# Mutations in a nanobody against a HEPN domain-containing protein

The target was a HEPN domain-containing protein from Aquificota.

Target sequence: MPSFKDFEKIADCLEEQSRIFPQSQREVALRRAISTIYYGVFWELRDRLRKRGHKIRERQPHSKILKILSTDFPEIHPLMEELKRWRELADYQSNWKPDLKKFLQVKYLAKLILEGV

Starting nanobody, numbered sequentially along the chain: EVQLVESGGGLVQAGDSLRLSCTASGRSRYALETAWFRQAPGKEREFVSVIRKFNGETDYADSVRGRFSISADSAKNTVYLQMNSLKPEDTAVYYCAVSYRASDIPDTDESEYDHWGQGTQVTVSS

Structure prediction before any mutation:
């Protein structure tokens, strides 16, 4: 099973390689890097919550993870909602602009979430 | 158990210095930004300073820039506001507040902050 470290490594490679791209391609690479961090956290949380006894199916909606966090890890729940918001911006909002600072902030947010679960 | 506890307020003379502390416990330990606001009698609460946990970046209201300094001790879950060259117009109740959102531009709007301390009184006499 891919771990958060596997996702993070790929996201870091995307950011690093983005530096040699023209601006539009750099934006795409950074958006993918941010989305990759989100899915790395999602996969890791799903695995940890399953090991704690939660019944989470392979194709369970992402909202299931948030619901479990709201009950069992209320201190972490708002951080995961914020990370999800960043992923939605990266994936869907054409007016939103990624940059290195935003990418590093998303990685920091992922670290906090995973330290608390 | 979400707690922000301010301390360090008091009565001082104009020109004095004072250091406020805001200690976070429970859910507030995971805040991404910590800010100080203040409210003088008969006035609306106003932004004073903010520190971003991610990278230590700070910002200040123009009225306090150069006199006040915000800092953090992450090991103690505490944010400090060092207030130098105090003036009578700095008299207010000072509040710390935290946000679970990461914003590129610190918004001075109170609605951006998710949890608030009870406040500590600072009184600066002439």
């Amino acid at each position: 099973m891919p771990s958060f470290k596997d996702f993070e490594k790929i996201a870091d490679c995307l950011e690093e390689q983005s530096r040699i791209f023209p601006q539009s391609q750099r934006e795409v690479a950074l958006r993918r890097a941010i989305s990759t961090i989100y899915y790395g956290v999602f996969w890791e949380l799903r695995d940890r919550l399953r090991k704690r006894g939660h019944k989470i199916r392979e194709r369970q909606p992402h909202s299931k993870i948030l619901k479990i966090l709201s009950t069992d890890f209320p201190e972490i729940h708002p951080l995961m909602e914020e990370l999800k918001r960043w992923r939605e911006l990266a994936d869907y909002q054409s007016n939103w602009k990624p940059d290195l600072k935003k990418f590093l902030q998303v990685k920091y947010l992922a670290k906090l979430i995973l330290e608390g679960v | 158990e979400v707690q922000l506890v301010e301390s360090g307020g008091g009565l001082v003379q104009a020109g004095d210095s004072l250091r406020l502390s805001c200690t976070a416990s429970g859910r507030s330990r995971y805040a991404l930004e910590t800010a100080w606001f203040r409210q003088a009698p008969g006035k609306e609460r106003e932004f004073v300073s903010v520190i971003r946990k991610f990278n230590g970046e700070t910002d200040y209201a123009d009225s306090v820039r150069g006199r006040f300094s915000i800092s953090a001790d992450s090991a103690k879950n505490t944010v400090y506001l060092q207030m130098n060259s105090l003036k009578p117009e700095d008299t207010a109740v000072y509040y710390c507040a935290v946000s679970y959102r990461a914003s590129d531009i610190p918004d001075t709007d109170e609605s951006e902050y998710d949890h608030w301390g009870q406040g500590t009184q600072v009184t600066v006499s002439s």

All structures and binding changes were computed, and none was confirmed by experiment.

1. Mutating N to D at position 55, in the nanobody's CDR2, raised predicted affinity, and this became the best design so far. Both side chains only grazed target K101, although the added negative charge may have complemented that lysine. Elsewhere, nanobody S103 gained a backbone hydrogen bond to target Q105, while nanobody A102 stopped packing against it.

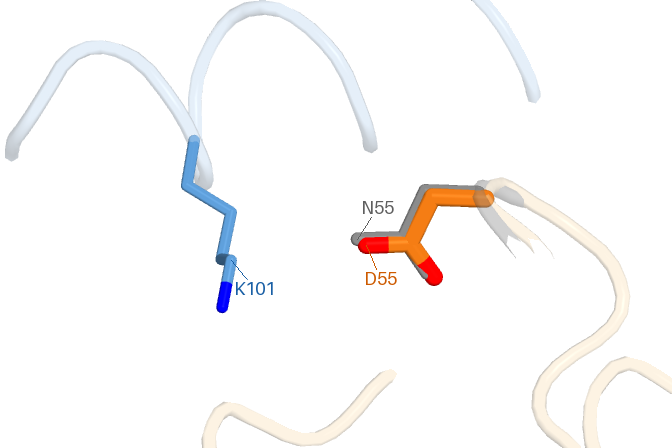
N to D at position 55 is shown near target K101, with the old side chain gray, the new one orange and the target blue. Only one of the repeated predictions is pictured each time, with dashes for its possible hydrogen bonds; the text follows the consensus of the predictions, so the two can differ.

2. Y to F at position 30 (CDR1) with S to Y at position 103 (CDR3) gave a poorer predicted binder, and neither mutation was kept. F30 retained the tyrosine's contacts with target E75, I76 and L79, whereas Y103 lost the backbone hydrogen bond to target Q105. That bond was a possible cause, but the mutations were not tested separately.

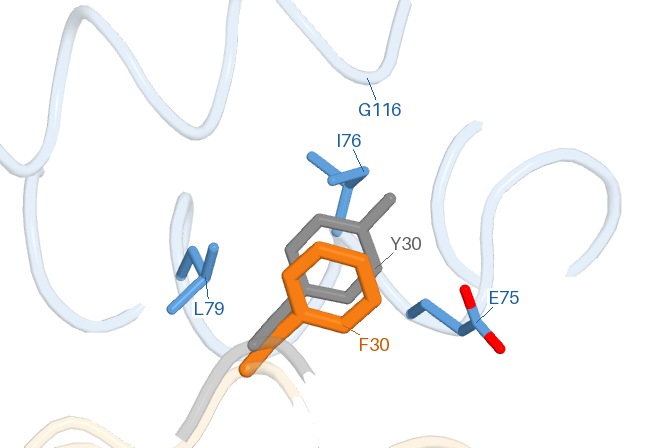
Y to F at position 30 is shown with target E75, I76 and L79.

3. This step combined G to P at position 26, Y to E at position 30, F to L at position 54 and E to Q at position 57. The predicted loss was large, and the variant could not be placed reliably on the target. It removed the rings lying against target L79 and Y108, along with the charge that paired with target K101, and any of these could have mattered.

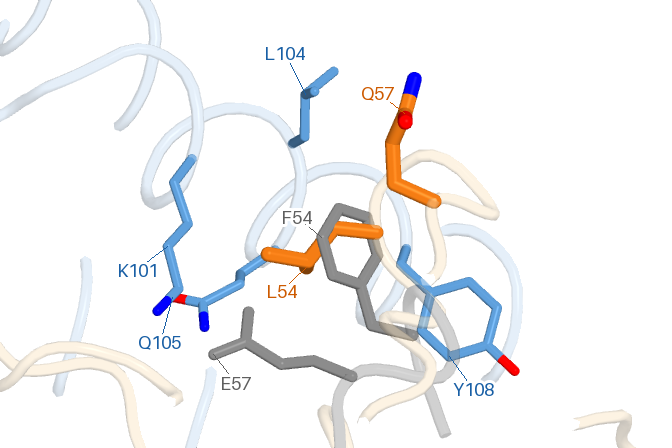
F to L at position 54 and E to Q at position 57 appear beside target K101, L104, Q105 and Y108.

4. With Y to P at position 30 alone, predicted affinity was far lower. The tyrosine had rested against target E75, I76 and L79, and no dependable binding geometry emerged with proline. Proline probably covered too little of this patch or bent CDR1 unfavorably.

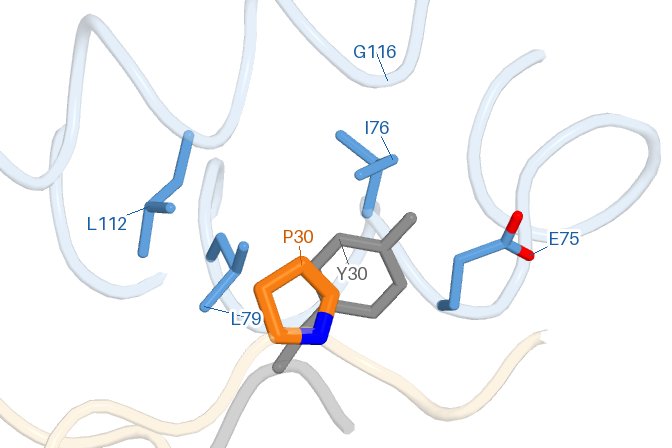
Y to P at position 30 is drawn with target E75, I76, L79 and L112.

5. Y to R at position 100, in CDR3, produced a predicted loss. The tyrosine had packed against target P78, while the arginine variant's placement was uncertain. Aromatic rings often sit well against proline, and a flexible, charged side chain was presumably a poor substitute.

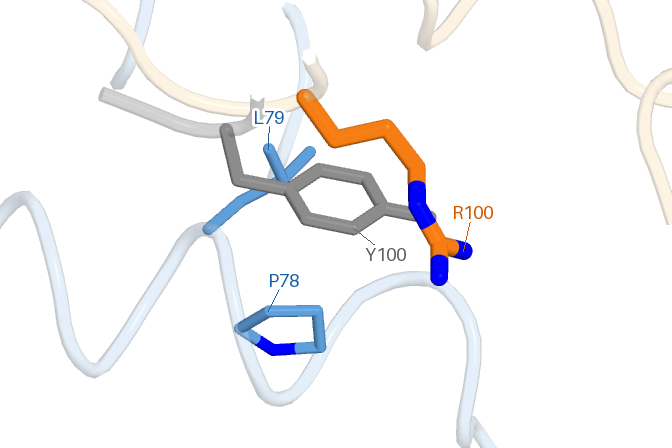
Y to R at position 100 is shown near target P78 and L79.

6. Pairing F to Y at position 54 with S to Y at position 103 made a much poorer predicted binder. F54 had lain against target L104, Q105 and Y108, and the S103 backbone had bonded to target Q105. Either the added hydroxyl or the bulkier residue at 103 may have crowded this area, but there was no reliable model of the complex to distinguish them.

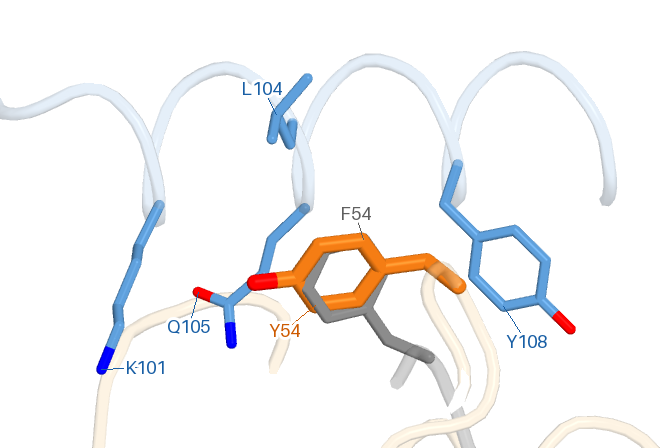
F to Y at position 54 appears among target K101, L104, Q105 and Y108.

7. This step combined S to T at position 28, Y to W at position 100, A to S at position 102 and S to P at position 103. Predicted affinity was higher, and all four were carried forward. W100 kept a ring against target P78. S102 preserved the backbone hydrogen bond to target E82 and the contact with W86, and added packing against E82 and a hydrogen bond to Q105. P103 gave up the backbone bond to target Q105 but may have stiffened CDR3, while T28 made no lasting contact. No single mutation could be credited.

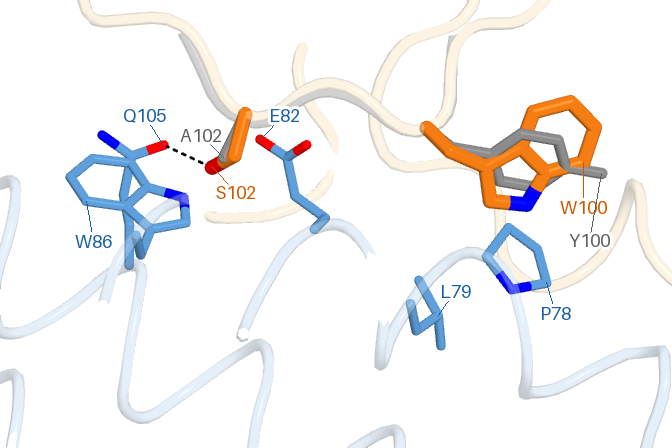
A to S at position 102 and Y to W at position 100 are shown with target P78, E82, W86 and Q105.

8. W to Y at position 100 with D to S at position 114 left predicted affinity about the same, so the step 7 design remained the best so far. Y100 touched target P78 and L79, position 114 had no steady contact either way, and nanobody R29 lost its salt bridge to target E75. Either ring appeared acceptable at position 100.

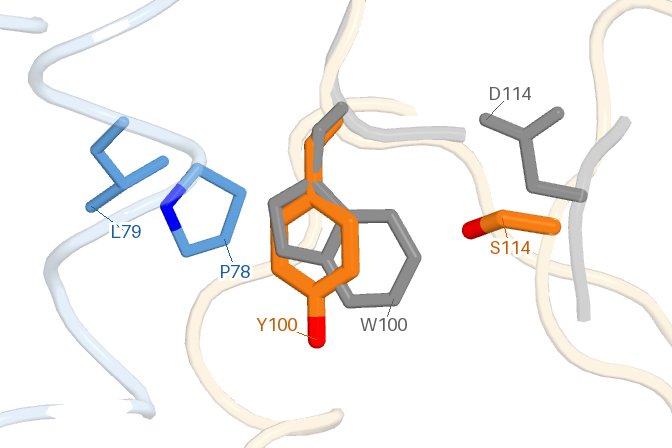
W to Y at position 100 and D to S at position 114 are drawn with target P78 and L79.

9. Predicted affinity fell with A to L at position 31, in CDR1. Neither residue touched the target consistently, so the effect was probably indirect. Nanobody Y30 and L32 gained contact with target L112, and R27 replaced R29 as the salt-bridge partner of target E75. However, nanobody S102 lost its backbone hydrogen bond to target E82, and the new contacts apparently did not compensate.

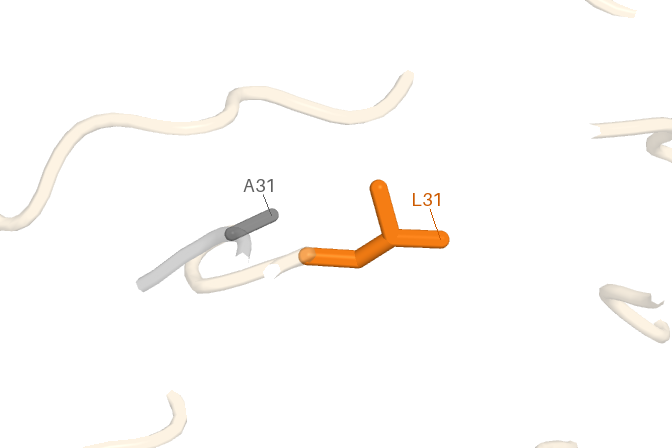
A to L at position 31 is shown, with no target residue near enough to draw.

10. L to Y at position 32 together with F to Y at position 54 caused a large predicted loss. L32 had packed against target L79, and F54 against target L104, Q105 and Y108, but the variant had no well-defined bound position. Larger, more polar side chains may have fitted these mostly nonpolar patches badly. As in step 6, the effect of Y54 was not isolated.

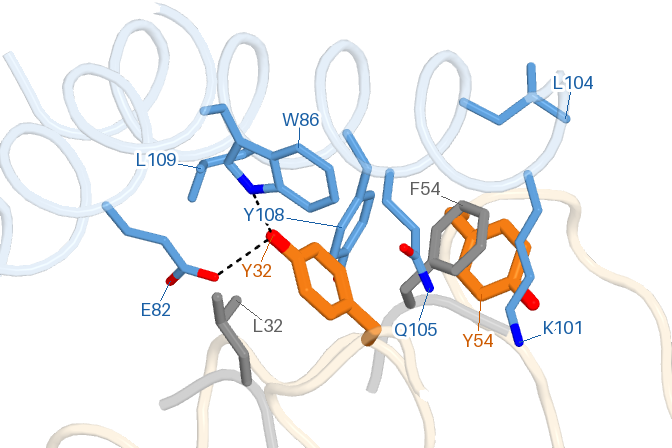
F to Y at position 54 and L to Y at position 32 appear with target W86, L104, Q105, Y108 and L109.

11. Y to L at position 30 together with K to R at position 53 brought a large predicted gain and became the best design so far. K53 had only brushed target Y108, whereas R53 packed against it and formed a hydrogen bond, as suits arginine's flat, charged end. L30 kept contact with target E75 and L79 but not I76. The gain came even though nanobody R27 lost its packing against target E75, and nanobody S102 its hydrogen bond to target Q105. Each mutation's share was unresolved.

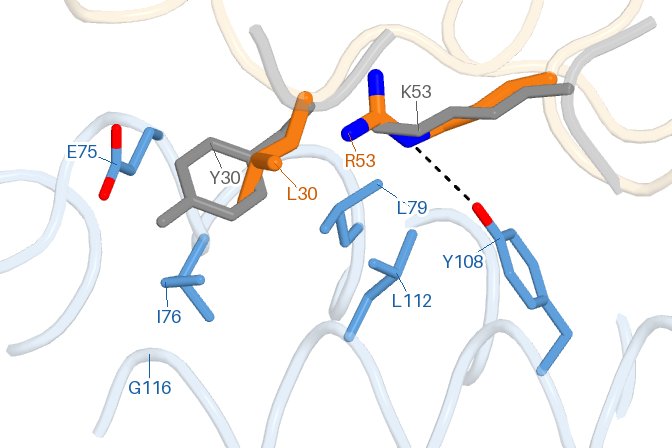
Y to L at position 30 and K to R at position 53 are shown with target E75, I76, L79 and Y108.

12. After R to E at position 29 and D to L at position 104, predicted affinity was far lower. R29 had formed a salt bridge with target E75, and D104 another with target K102. Reversing one charge and removing the other plausibly undid both, although the resulting complex was too uncertain to inspect.

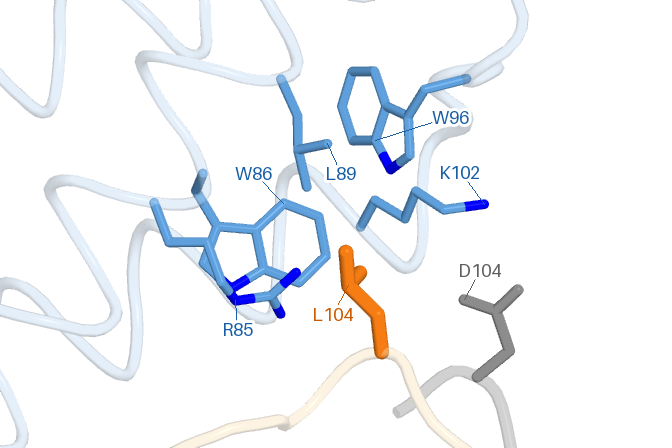
D to L at position 104 is overlaid on the earlier design's pose, near target R85, W86 and K102.

13. R to E at position 53 yielded a much poorer predicted binder. The variant had no trustworthy fit to the target. Glutamate is shorter than arginine and oppositely charged, which probably made it a worse partner for the ring of target Y108.

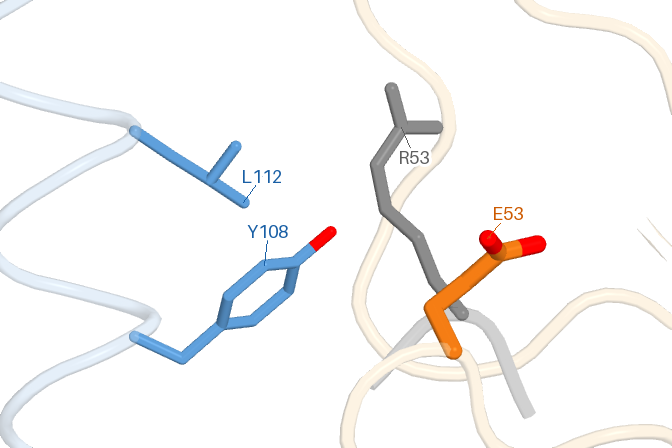
R to E at position 53 is drawn beside target Y108 and L112.

14. For R to L at position 53, the predicted loss was also large. The binding arrangement was again unclear. Leucine could offer target Y108 nonpolar surface but neither a charge nor a side-chain hydrogen bond, suggesting that hydrophobicity alone was insufficient.

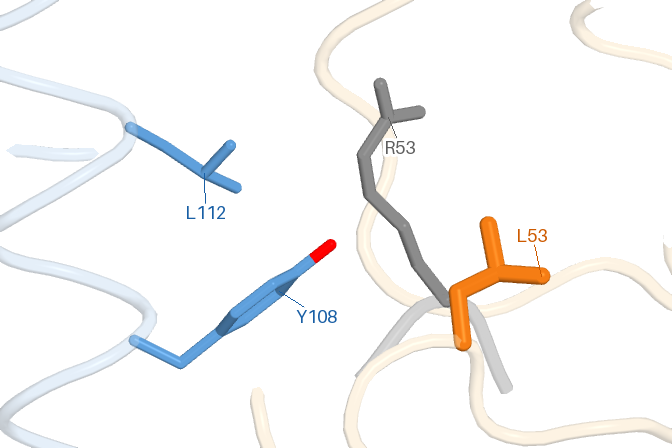
R to L at position 53 appears next to target Y108 and L112.

15. This step combined R to E at position 27, L to G at position 30, F to M at position 54 and P to G at position 103. Predicted affinity dropped sharply, and the nanobody could not be positioned with confidence. The mutations put a negative charge near target E75, removed a side chain from target L79, took a ring away from target Y108 and probably loosened two loops. Their effects could not be separated.

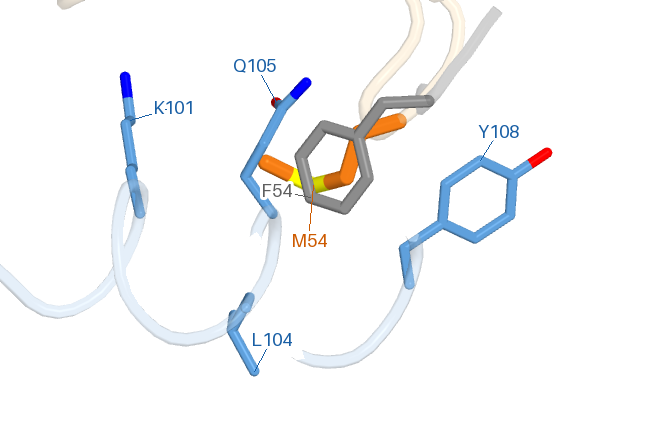
F to M at position 54 is shown among target K101, L104, Q105 and Y108.

16. L to Y at position 30 with P to A at position 103 led to a large predicted loss. Y30 regained contact with target I76, and A103, like proline, only skimmed target Q105. Nanobody R101, however, lost its salt bridge to target E82. Because R53 was still present, the result suggested that L30, P103 or both mattered in their own right.

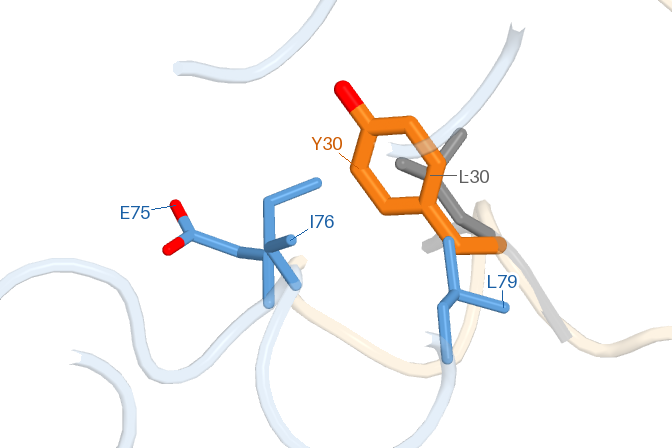
L to Y at position 30 is drawn with target E75, I76 and L79.

17. R to D at position 53 lowered predicted affinity greatly. D53 still packed against and hydrogen-bonded to target Y108, so those contacts did not explain the result. Nanobody R27 regained packing against target E75, while nanobody R101 lost its salt bridge to target E82. Together with steps 13 and 14, this pointed to a need for arginine's positive charge or reach.

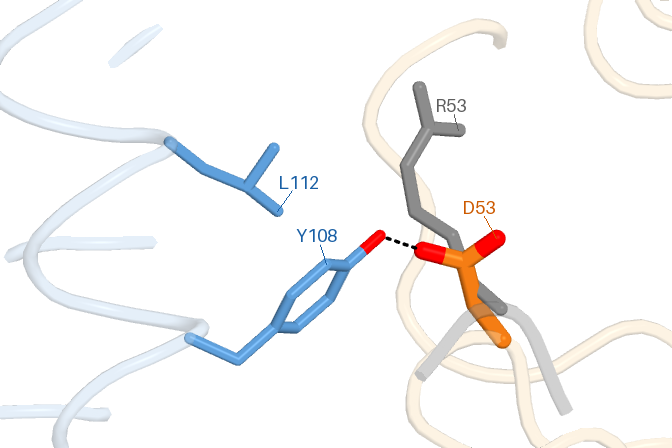
R to D at position 53 is shown beside target Y108 and L112.

The best design overall came from step 11. It was a far better predicted binder than the starting nanobody, and its interface was modelled with confidence. It carried D55 from step 1, T28, W100, S102 and P103 from step 7, and L30 and R53 from step 11.

Final sequence: EVQLVESGGGLVQAGDSLRLSCTASGRTRLALETAWFRQAPGKEREFVSVIRRFDGETDYADSVRGRFSISADSAKNTVYLQMNSLKPEDTAVYYCAVSWRSPDIPDTDESEYDHWGQGTQVTVSS

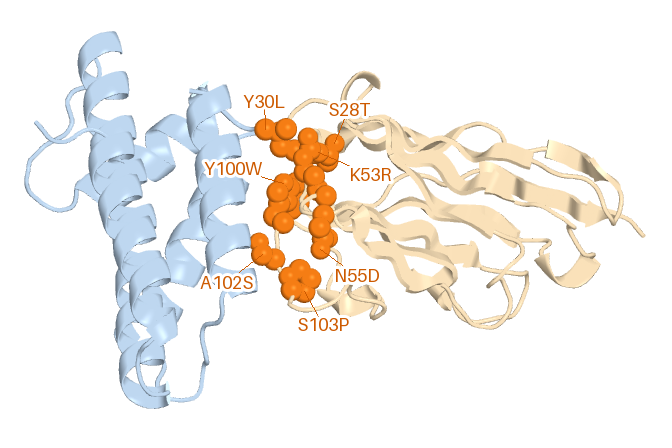
The final complex is shown with the target pale blue, the nanobody pale orange and the side chains that differ from the start as orange spheres.

The predictions favored a binder that covered the nonpolar patches on this mostly helical site and matched the nearby charges. The clearest preference was for arginine at position 53, against target Y108. Nonpolar contact came from leucines at positions 30 and 32 on target L79, phenylalanine at 54 on target L104, Q105 and Y108, and tryptophan or tyrosine at 100 on target P78. A small residue at 102 sat against target W86 and bonded through its backbone to target E82. Nanobody R29, E57, R101 and D104 paired with target E75, K101, E82 and K102, respectively, although none of these salt bridges was tested alone. Aspartate was preferred over asparagine at position 55, near target K101.

The predictions argued against acidic residues or leucine at nanobody position 53, proline at 30, leucine at 31 and arginine at 100. Replacing F54, placing tyrosine at 32 or 103, and removing salt-bridging charges also appeared unfavorable, but that evidence came only from combined mutations.